Mutations in a nanobody against the YlqD protein

The target is YlqD, a protein from Cyanobacteriota, and the sequence used here may be only one domain of it. The binder is a nanobody, a single antibody domain that usually grips its target with three loops. Both chains are numbered sequentially from their first residue.

Target sequence: MDYVSSSLMLKRPVTVKAIVTTRWKEEVQVQLQGQIQQLDEQMQQIDMQGQRTIEEIQKKGASNPQIDNIKSQVNQKKSELLNKKNQLLQQLQQVQLLELDQEVVQAQMESFFRIEKGDNLVRKLNVEVVLRDGVVEEIRGEL

Starting nanobody sequence: QVQLVESGGGLVQPGRSLRLSCAASGYDLSFALMAWYRQAPGKQRELVASIDFLGITNYADSVKGRFTISRDNGKNTVYLQMNSLKPEDTAVYYCNVNGNDYWGQGTQVTVSS

Where does the nanobody sit? The site combines helix and strand. From the helices the target offers Trp24, Val28, Gln31, Leu32 and Gln35, along with Gln87, Gln91, Gln94 and Val95. From the strands it offers a stretch around Val104 to Gln108. The surface is therefore a mixture of greasy patches and glutamines, with few charges. In the starting model, the binder's Phe31 and Leu33 (first loop) and Phe53 and Leu54 (second loop) cover the greasy parts, while the third loop adds smaller contacts. Every effect on binding described here is a computed judgement, based on how a structure prediction model rated the interface; neither the structures nor the outcomes are measured.

The starting design is our first template. Each mutant is compared with the template of the moment, and replaces it only if it is predicted to bind better.

We begin in the third loop. The binder's Gly99 makes only slight contact with the target's Thr15 and Gln108, while its neighbour Asn100 hydrogen-bonds to the target's Asn126. Could I trouble you to assess whether Gly99→Asp with Asn100→Ser turns this binder into a better or a worse binder?

Result: A worse binder, by a large predicted margin, so the template stays. The model no longer places the nanobody with confidence, and no new contacts can be read. One possible reason is that Asp99 brings a charge and extra bulk where there was no side chain, but the pair cannot be separated.

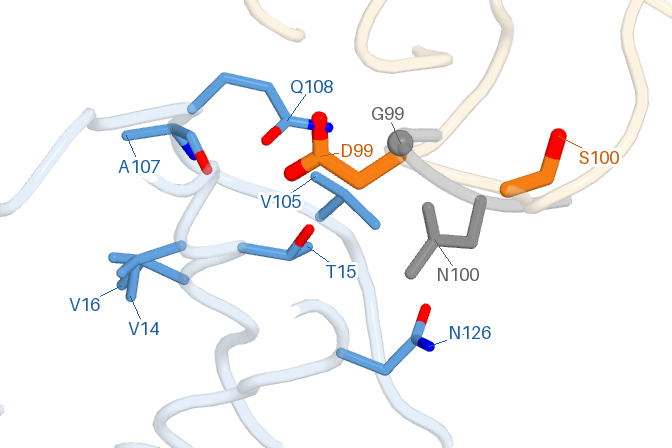
Gly99→Asp and Asn100→Ser, with the mutant laid onto the template's pose, near target residues Thr15, Gln108 and Asn126; old side chains are gray, new ones orange and the target's residues blue. Only one of the repeated predictions is pictured each time, with dashes for its possible hydrogen bonds; the description keeps to bonds found in a majority of the models.

Next, the first and second loops together. The binder's Phe31 lies against the target's Gln91, Gln94, Val95 and Leu98, and its Asp52 just reaches the target's Gln106. Categorise Phe31→Tyr with Asp52→Ile: affinity-enhancing, affinity-reducing, or affinity-neutral.

Result: Affinity-reducing, predicted to be strongly so; the template is kept. No reliable placement comes back. Perhaps the hydroxyl of Tyr31 is unwelcome beside Val95 and Leu98, or perhaps Ile52 suffers from having no polar group to offer Gln106. This mutant cannot say which matters more.

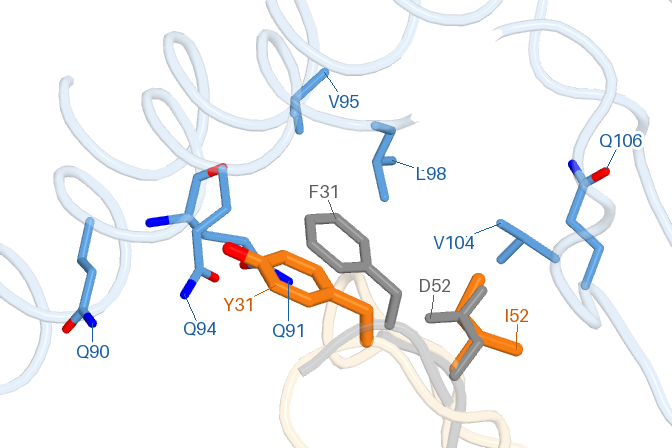
Phe31→Tyr and Asp52→Ile, with the mutant laid onto the template's pose, near target residues Gln91, Gln94, Val95, Leu98 and Gln106.

Phe31 again, now paired with the third loop's Asn98, which rests against the target's Val105. How is the thermodynamic favourability of binding affected by Phe31→Thr with Asn98→Ile?

Result: It goes down, with a large predicted loss, and the template is unchanged. The binding mode is lost from the model's confident view. Thr31 is smaller and more polar than phenylalanine, so it probably covers less of the greasy surface, though Ile98 may share the blame.

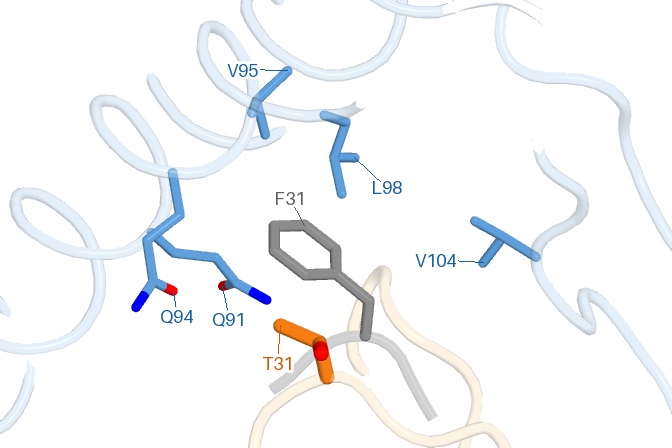
Phe31→Thr, with the mutant laid onto the template's pose, near target residues Gln91, Gln94, Val95 and Leu98.

Now a single mutation, which is easier to interpret. Asp52, in the second loop, has that slight contact with the target's Gln106 and little else. Does Asp52→Tyr strengthen how the binder holds onto the target?

Result: No, binding is predicted to get much weaker, and the template carries on. The model cannot settle on a pose. Tyrosine is far larger than aspartate, and a likely reading is that this spot has no room for it.

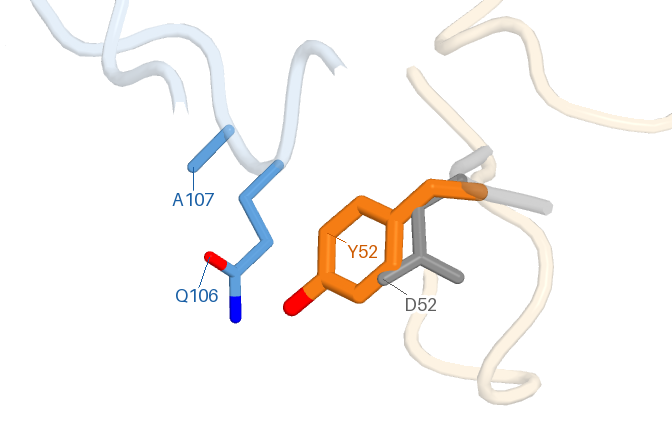
Asp52→Tyr, with the mutant laid onto the template's pose, near target residues Gln106 and Ala107.

Consider the binder's Phe53, at the tip of the second loop. Its ring lies against the target's Trp24, Val28 and Val104, and its backbone hydrogen-bonds to the target's Gln91. Determine whether binding rises after Phe53→Leu.

Result: No, it is predicted to fall, and by a lot; the template holds. No trustworthy contacts remain to describe. Leucine is still greasy, so greasiness alone appears not to be enough. The missing aromatic ring is the probable reason.

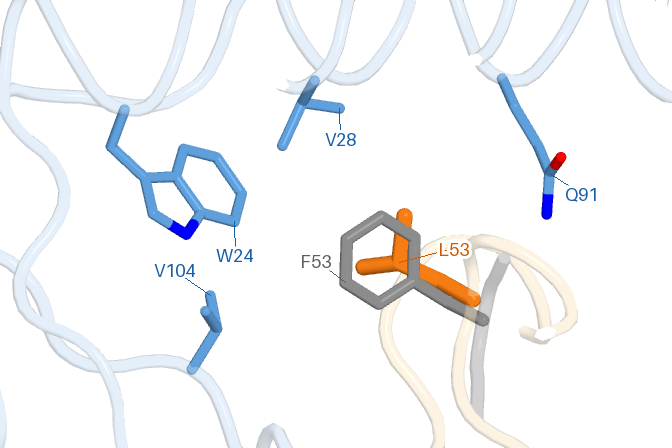
Phe53→Leu near target residues Trp24, Val28, Gln91 and Val104.

Stay with Phe53, and add Leu33 from the first loop, which packs against the target's Val105, Ala107 and Gln108. Tell me whether the Leu33→Phe, Phe53→Arg variant gains or loses affinity for the target.

Result: It loses affinity in the prediction, heavily, and the template remains. The interface cannot be modelled with any certainty. Arg53 would put a positive charge among Trp24, Val28 and Val104, a plausible source of trouble, while the larger ring at 33 may add its own.

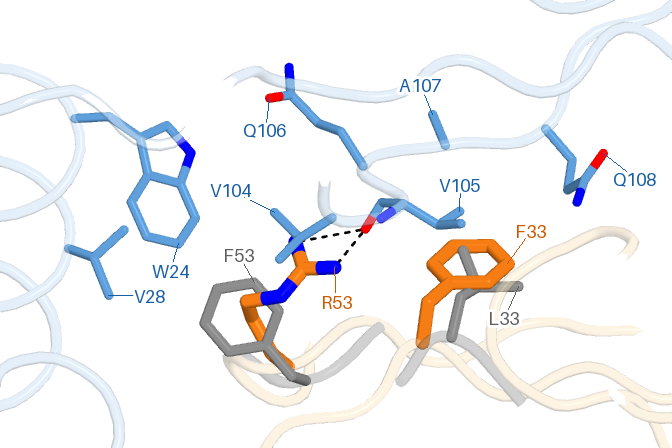
Phe53→Arg and Leu33→Phe near target residues Trp24, Val28, Val104, Val105, Ala107 and Gln108.

Phe31 returns with its contacts to Gln91, Gln94, Val95 and Leu98. Its partner this time is Leu54, in the second loop, which covers the target's Gln31 and Leu32 and makes a backbone hydrogen bond to Gln35. Could I trouble you to assess whether Phe31→Val with Leu54→Glu makes a better or a worse binder?

Result: A worse binder, with a large predicted drop; the template is retained. Again the model gives no dependable pose. Val31 is greasy but smaller than phenylalanine, and Glu54 brings a charge to the target's Leu32. Either could contribute.

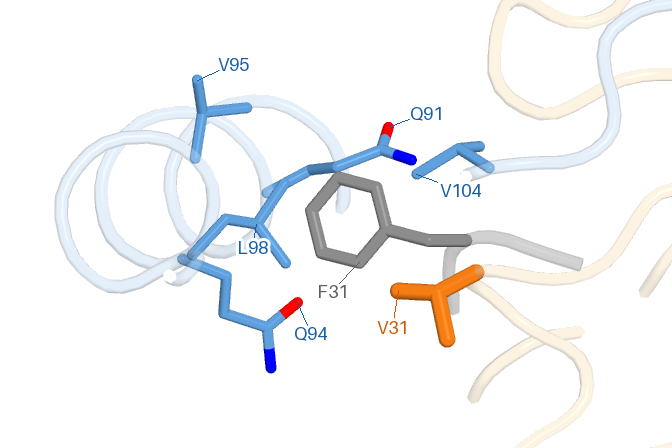
Phe31→Val, with the mutant laid onto the template's pose, near target residues Gln91, Gln94, Val95 and Leu98.

What of Ser30, beside Phe31? Its backbone hydrogen-bonds to the target's Gln91, and its side chain has no listed contact. Asn98 still touches the target's Val105. Categorise Ser30→Glu with Asn98→Asp: affinity-enhancing, affinity-reducing, or affinity-neutral.

Result: Affinity-reducing, by a plain predicted margin, so the template stands. Here the nanobody is modelled in a different pose. Glu30 forms a salt bridge with the target's Lys60 but also sits close to the target's Glu56, a like charge, and Asp98 hydrogen-bonds to the target's Asn69. The repulsion from Glu56 may offset some of the gain from Lys60, but a shifted pose makes any single cause uncertain.

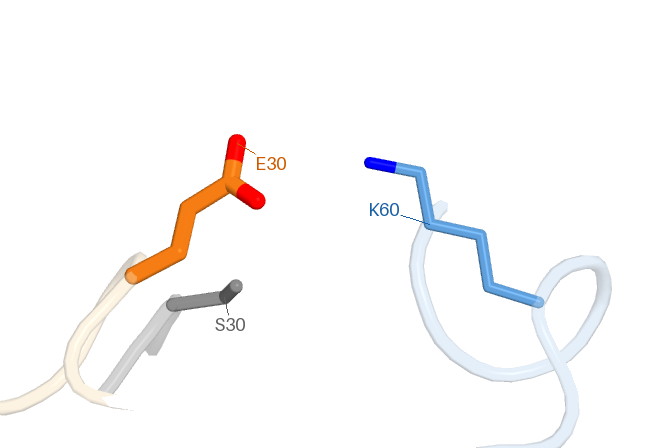
Ser30→Glu near target residue Lys60, with the old binder laid onto the new pose.

Two greasy residues now change at once: Leu33, against Val105, Ala107 and Gln108, and Leu54, against Gln31 and Leu32. How is the thermodynamic favourability of binding affected by Leu33→Asp with Leu54→Tyr?

Result: It is predicted to go down sharply, leaving the template in place. No firm pose emerges. A charged Asp33 facing Val105 and Ala107 is a reasonable suspect, but the effect of Tyr54 cannot be told apart from it.

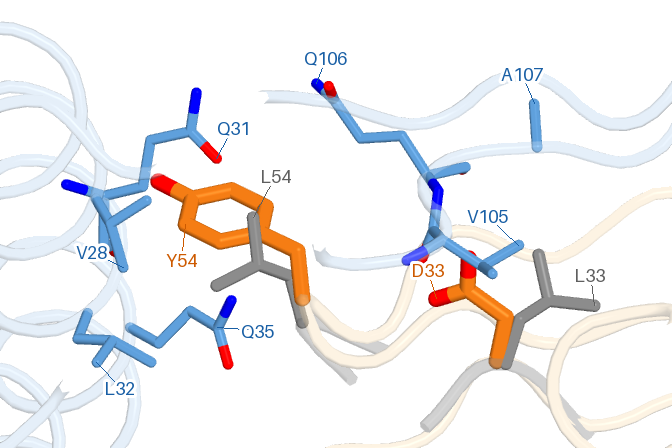
Leu54→Tyr and Leu33→Asp, with the mutant laid onto the template's pose, near target residues Gln31, Leu32, Gln35, Val105 and Ala107.

Back to the pair Ser30, with its backbone bond to Gln91, and Phe53, with its ring on Trp24, Val28 and Val104. Does Ser30→Val with Phe53→Ala strengthen how the binder holds onto the target?

Result: No, binding is expected to get far weaker, and the template does not change. The model finds no convincing arrangement. Alanine removes nearly all of the side chain at 53, which probably costs the contact with Trp24. Whether Val30 helps or harms is hidden.

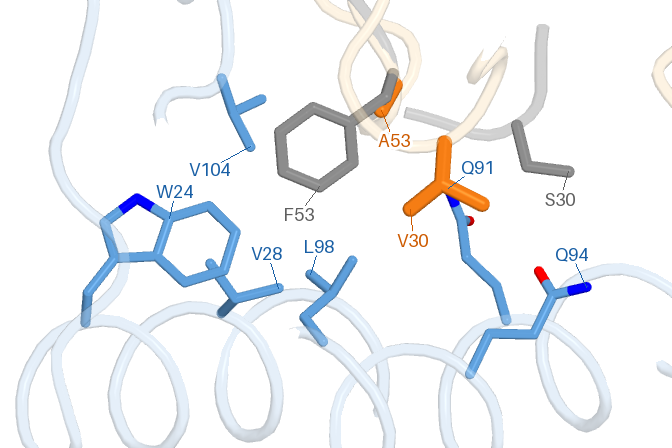
Phe53→Ala and Ser30→Val, with the mutant laid onto the template's pose, near target residues Trp24, Val28, Gln91 and Val104.

Suppose position 53 keeps an aromatic ring but a smaller, more polar one, in place of the phenylalanine on Trp24, Val28 and Val104. Determine whether binding rises after Phe53→His.

Result: No, it falls a long way in the prediction; the template survives. Nothing can be said of His53's contacts, since its pose is unreliable. Being aromatic is apparently not sufficient, and histidine's smaller, more polar ring may be a poor match for these greasy neighbours.

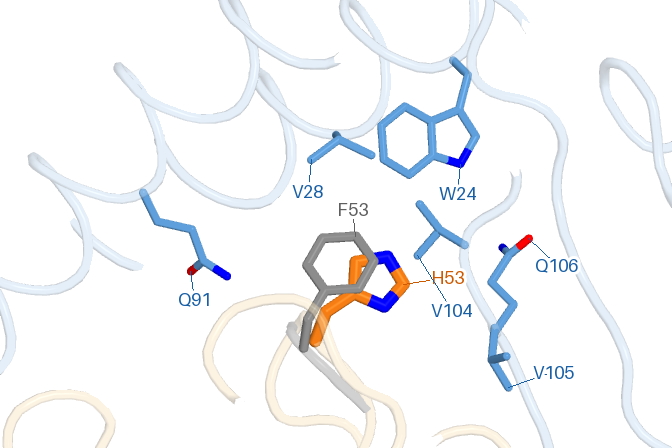
Phe53→His, with the mutant laid onto the template's pose, near target residues Trp24, Val28, Gln91 and Val104.

And a polar side chain with no ring at all, in the same place? Tell me whether the Phe53→Gln variant gains or loses affinity for the target.

Result: It loses affinity, with a large computed penalty, and the template persists. The pose is once more too uncertain to read. Glutamine is both polar and non-aromatic, so it probably fails to replace what phenylalanine gives beside Trp24.

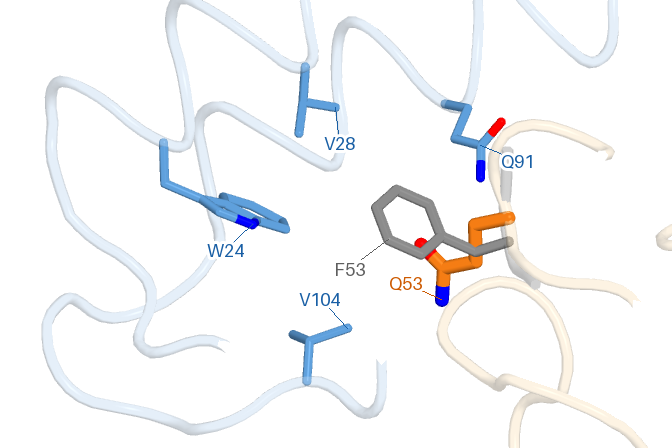
Phe53→Gln, with the mutant laid onto the template's pose, near target residues Trp24, Val28, Gln91 and Val104.

The same two positions, 30 and 53, now take different residues. Recall that Ser30 offers only its backbone bond to Gln91, and Phe53 offers its ring plus a backbone bond to Gln91. Could I trouble you to assess whether Ser30→Ile with Phe53→Tyr turns this binder into a better or a worse binder?

Result: A better binder, by a plain predicted margin, and this mutant becomes the new template. Ile30 now lies against the target's Gln90, Gln91 and Gln94. Tyr53 keeps its contact with Trp24 and Val104 and adds a hydrogen bond to Trp24, though Val28 drops off its list. Both backbone bonds to Gln91 remain. Tyrosine probably succeeds by keeping a large ring while adding a polar group, but the two mutations share the credit.

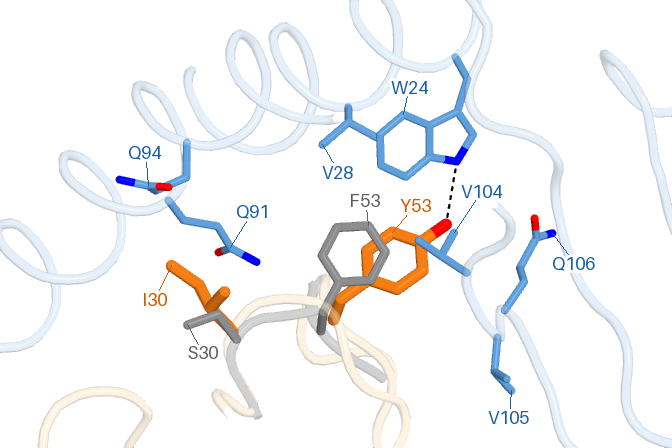
Phe53→Tyr and Ser30→Ile near target residues Trp24, Gln91, Gln94 and Val104.

With the new template in hand, return to the first loop, where Phe31 covers Gln91, Gln94, Val95 and Leu98, and Leu33 covers Val105, Ala107 and Gln108. Categorise Phe31→Asn with Leu33→Met: affinity-enhancing, affinity-reducing, or affinity-neutral.

Result: Affinity-reducing, and severely so by prediction; the new template stays. The model loses its confident placement. Asn31 is small and polar where a greasy ring was, which is the likelier problem, although Met33 is not cleared.

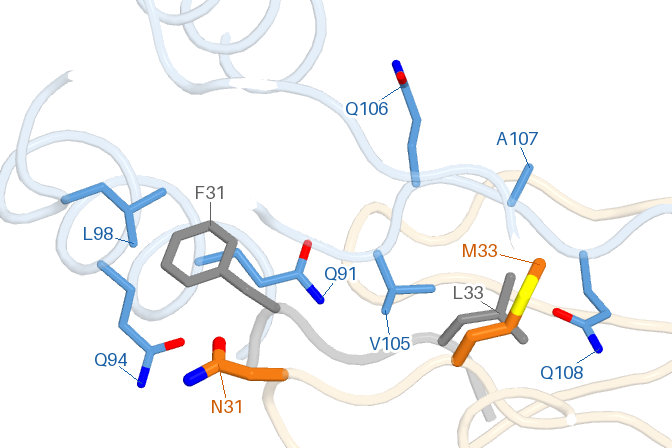
Leu33→Met and Phe31→Asn near target residues Gln91, Gln94, Leu98, Val105, Ala107 and Gln108.

Can position 30 take something larger still? Ile30 touches Gln90, Gln91 and Gln94, and Asn100 in the third loop hydrogen-bonds to the target's Asn126. How is the thermodynamic favourability of binding affected by Ile30→Phe with Asn100→Tyr?

Result: It goes down, by a plain predicted amount, and the template is not replaced. Phe30 keeps Gln90, Gln91 and the backbone bond but no longer touches Gln94. Tyr100 has no steady contact with the target, so the bond to Asn126 is gone. Phe31 gains a contact with Trp24, evidently too little to compensate. The lost polar contact may explain part of the decline.

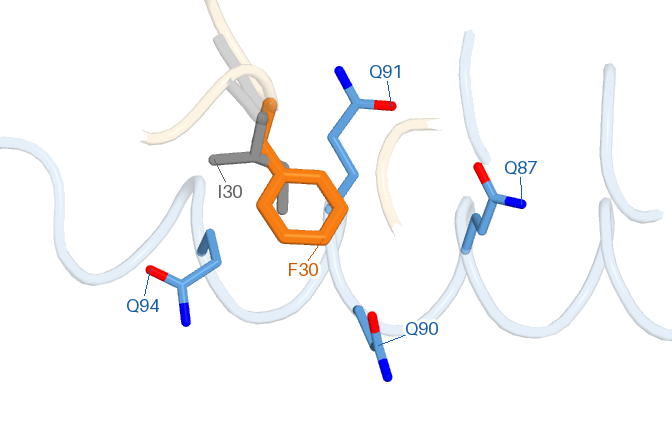
Ile30→Phe near target residues Gln87, Gln90, Gln91 and Gln94.

Asp52 has been waiting with its slight contact to the target's Gln106. Does Asp52→Asn, a change that removes the charge and keeps the size nearly the same, strengthen how the binder holds onto the target?

Result: Yes, it is predicted to strengthen binding by a plain margin, and this mutant becomes the template. The side chain of Asn52 now hydrogen-bonds to the backbone of Gln106. Tyr53 also gains contact with Val105, while Ile30 gives up Gln94. As this is a single mutation, the gain belongs to it, most likely through the new hydrogen bond.

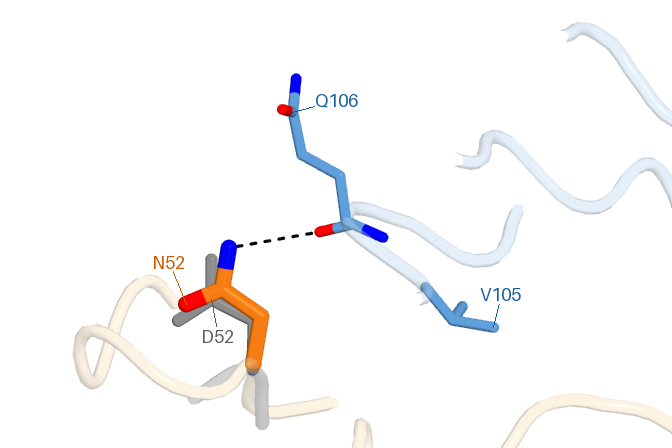
Asp52→Asn near target residues Val105 and Gln106.

One more look at Phe31, still on Gln91, Gln94, Val95 and Leu98, paired with Asn98, still on Val105. Determine whether binding rises after Phe31→Tyr with Asn98→Tyr.

Result: No, it is predicted to fall steeply, and the template remains. No confident contacts survive. The extra hydroxyl at 31 may again sit badly beside Val95 and Leu98, and Tyr98 is much bulkier than asparagine; the two cannot be disentangled.

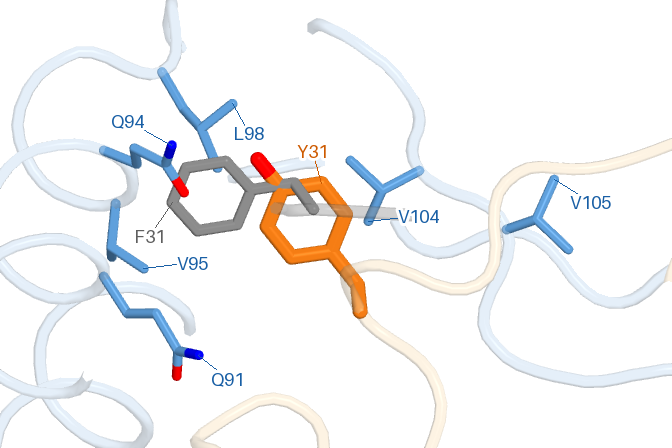
Phe31→Tyr near target residues Gln91, Gln94, Val95, Leu98 and Val105.

The best design overall is therefore the template carrying Ser30→Ile, Asp52→Asn and Phe53→Tyr, and it is predicted to bind far better than the starting nanobody.

Final nanobody sequence: QVQLVESGGGLVQPGRSLRLSCAASGYDLIFALMAWYRQAPGKQRELVASINYLGITNYADSVKGRFTISRDNGKNTVYLQMNSLKPEDTAVYYCNVNGNDYWGQGTQVTVSS

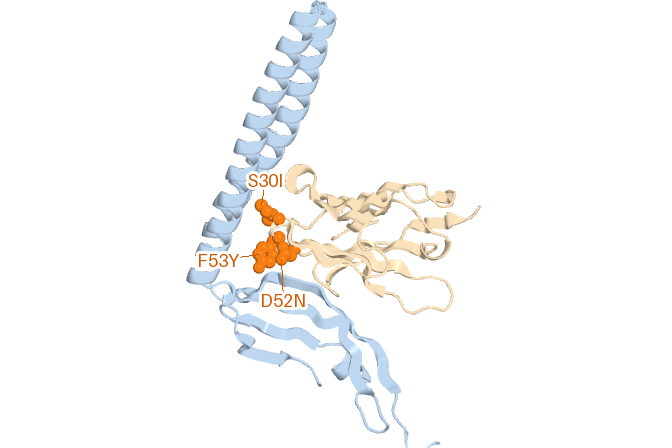
The whole final complex, with the target in pale blue, the binder in pale orange, and the side chains that differ from the start as orange spheres.

So what does this target want from a binder? The predictions favor a large aromatic ring at position 53, against Trp24 and Val104, and tyrosine is the best residue seen there. Leucine, histidine and glutamine each fail alone, so the advice is to avoid losing the ring, shrinking it or making it too polar. At position 52 they favor a compact, uncharged polar side chain that can bond to the backbone of Gln106; tyrosine alone fails there, and isoleucine fails in company.

Elsewhere, more doubt remains. Position 30 seems to accept a greasy isoleucine beside the glutamines, but its gain came together with Tyr53. Phe31, Leu33 and Leu54 look best left alone, since every mutant that changes them is predicted to be much worse, yet each of those also changes a second residue. The same caution covers the third loop, where no change at 98, 99 or 100 helps. Finally, the framework contributes too: Asp72 hydrogen-bonds to the target's Gln87, and Leu47 lies against Gln108 and Glu110. Those positions are untested, so the safest course is to preserve them.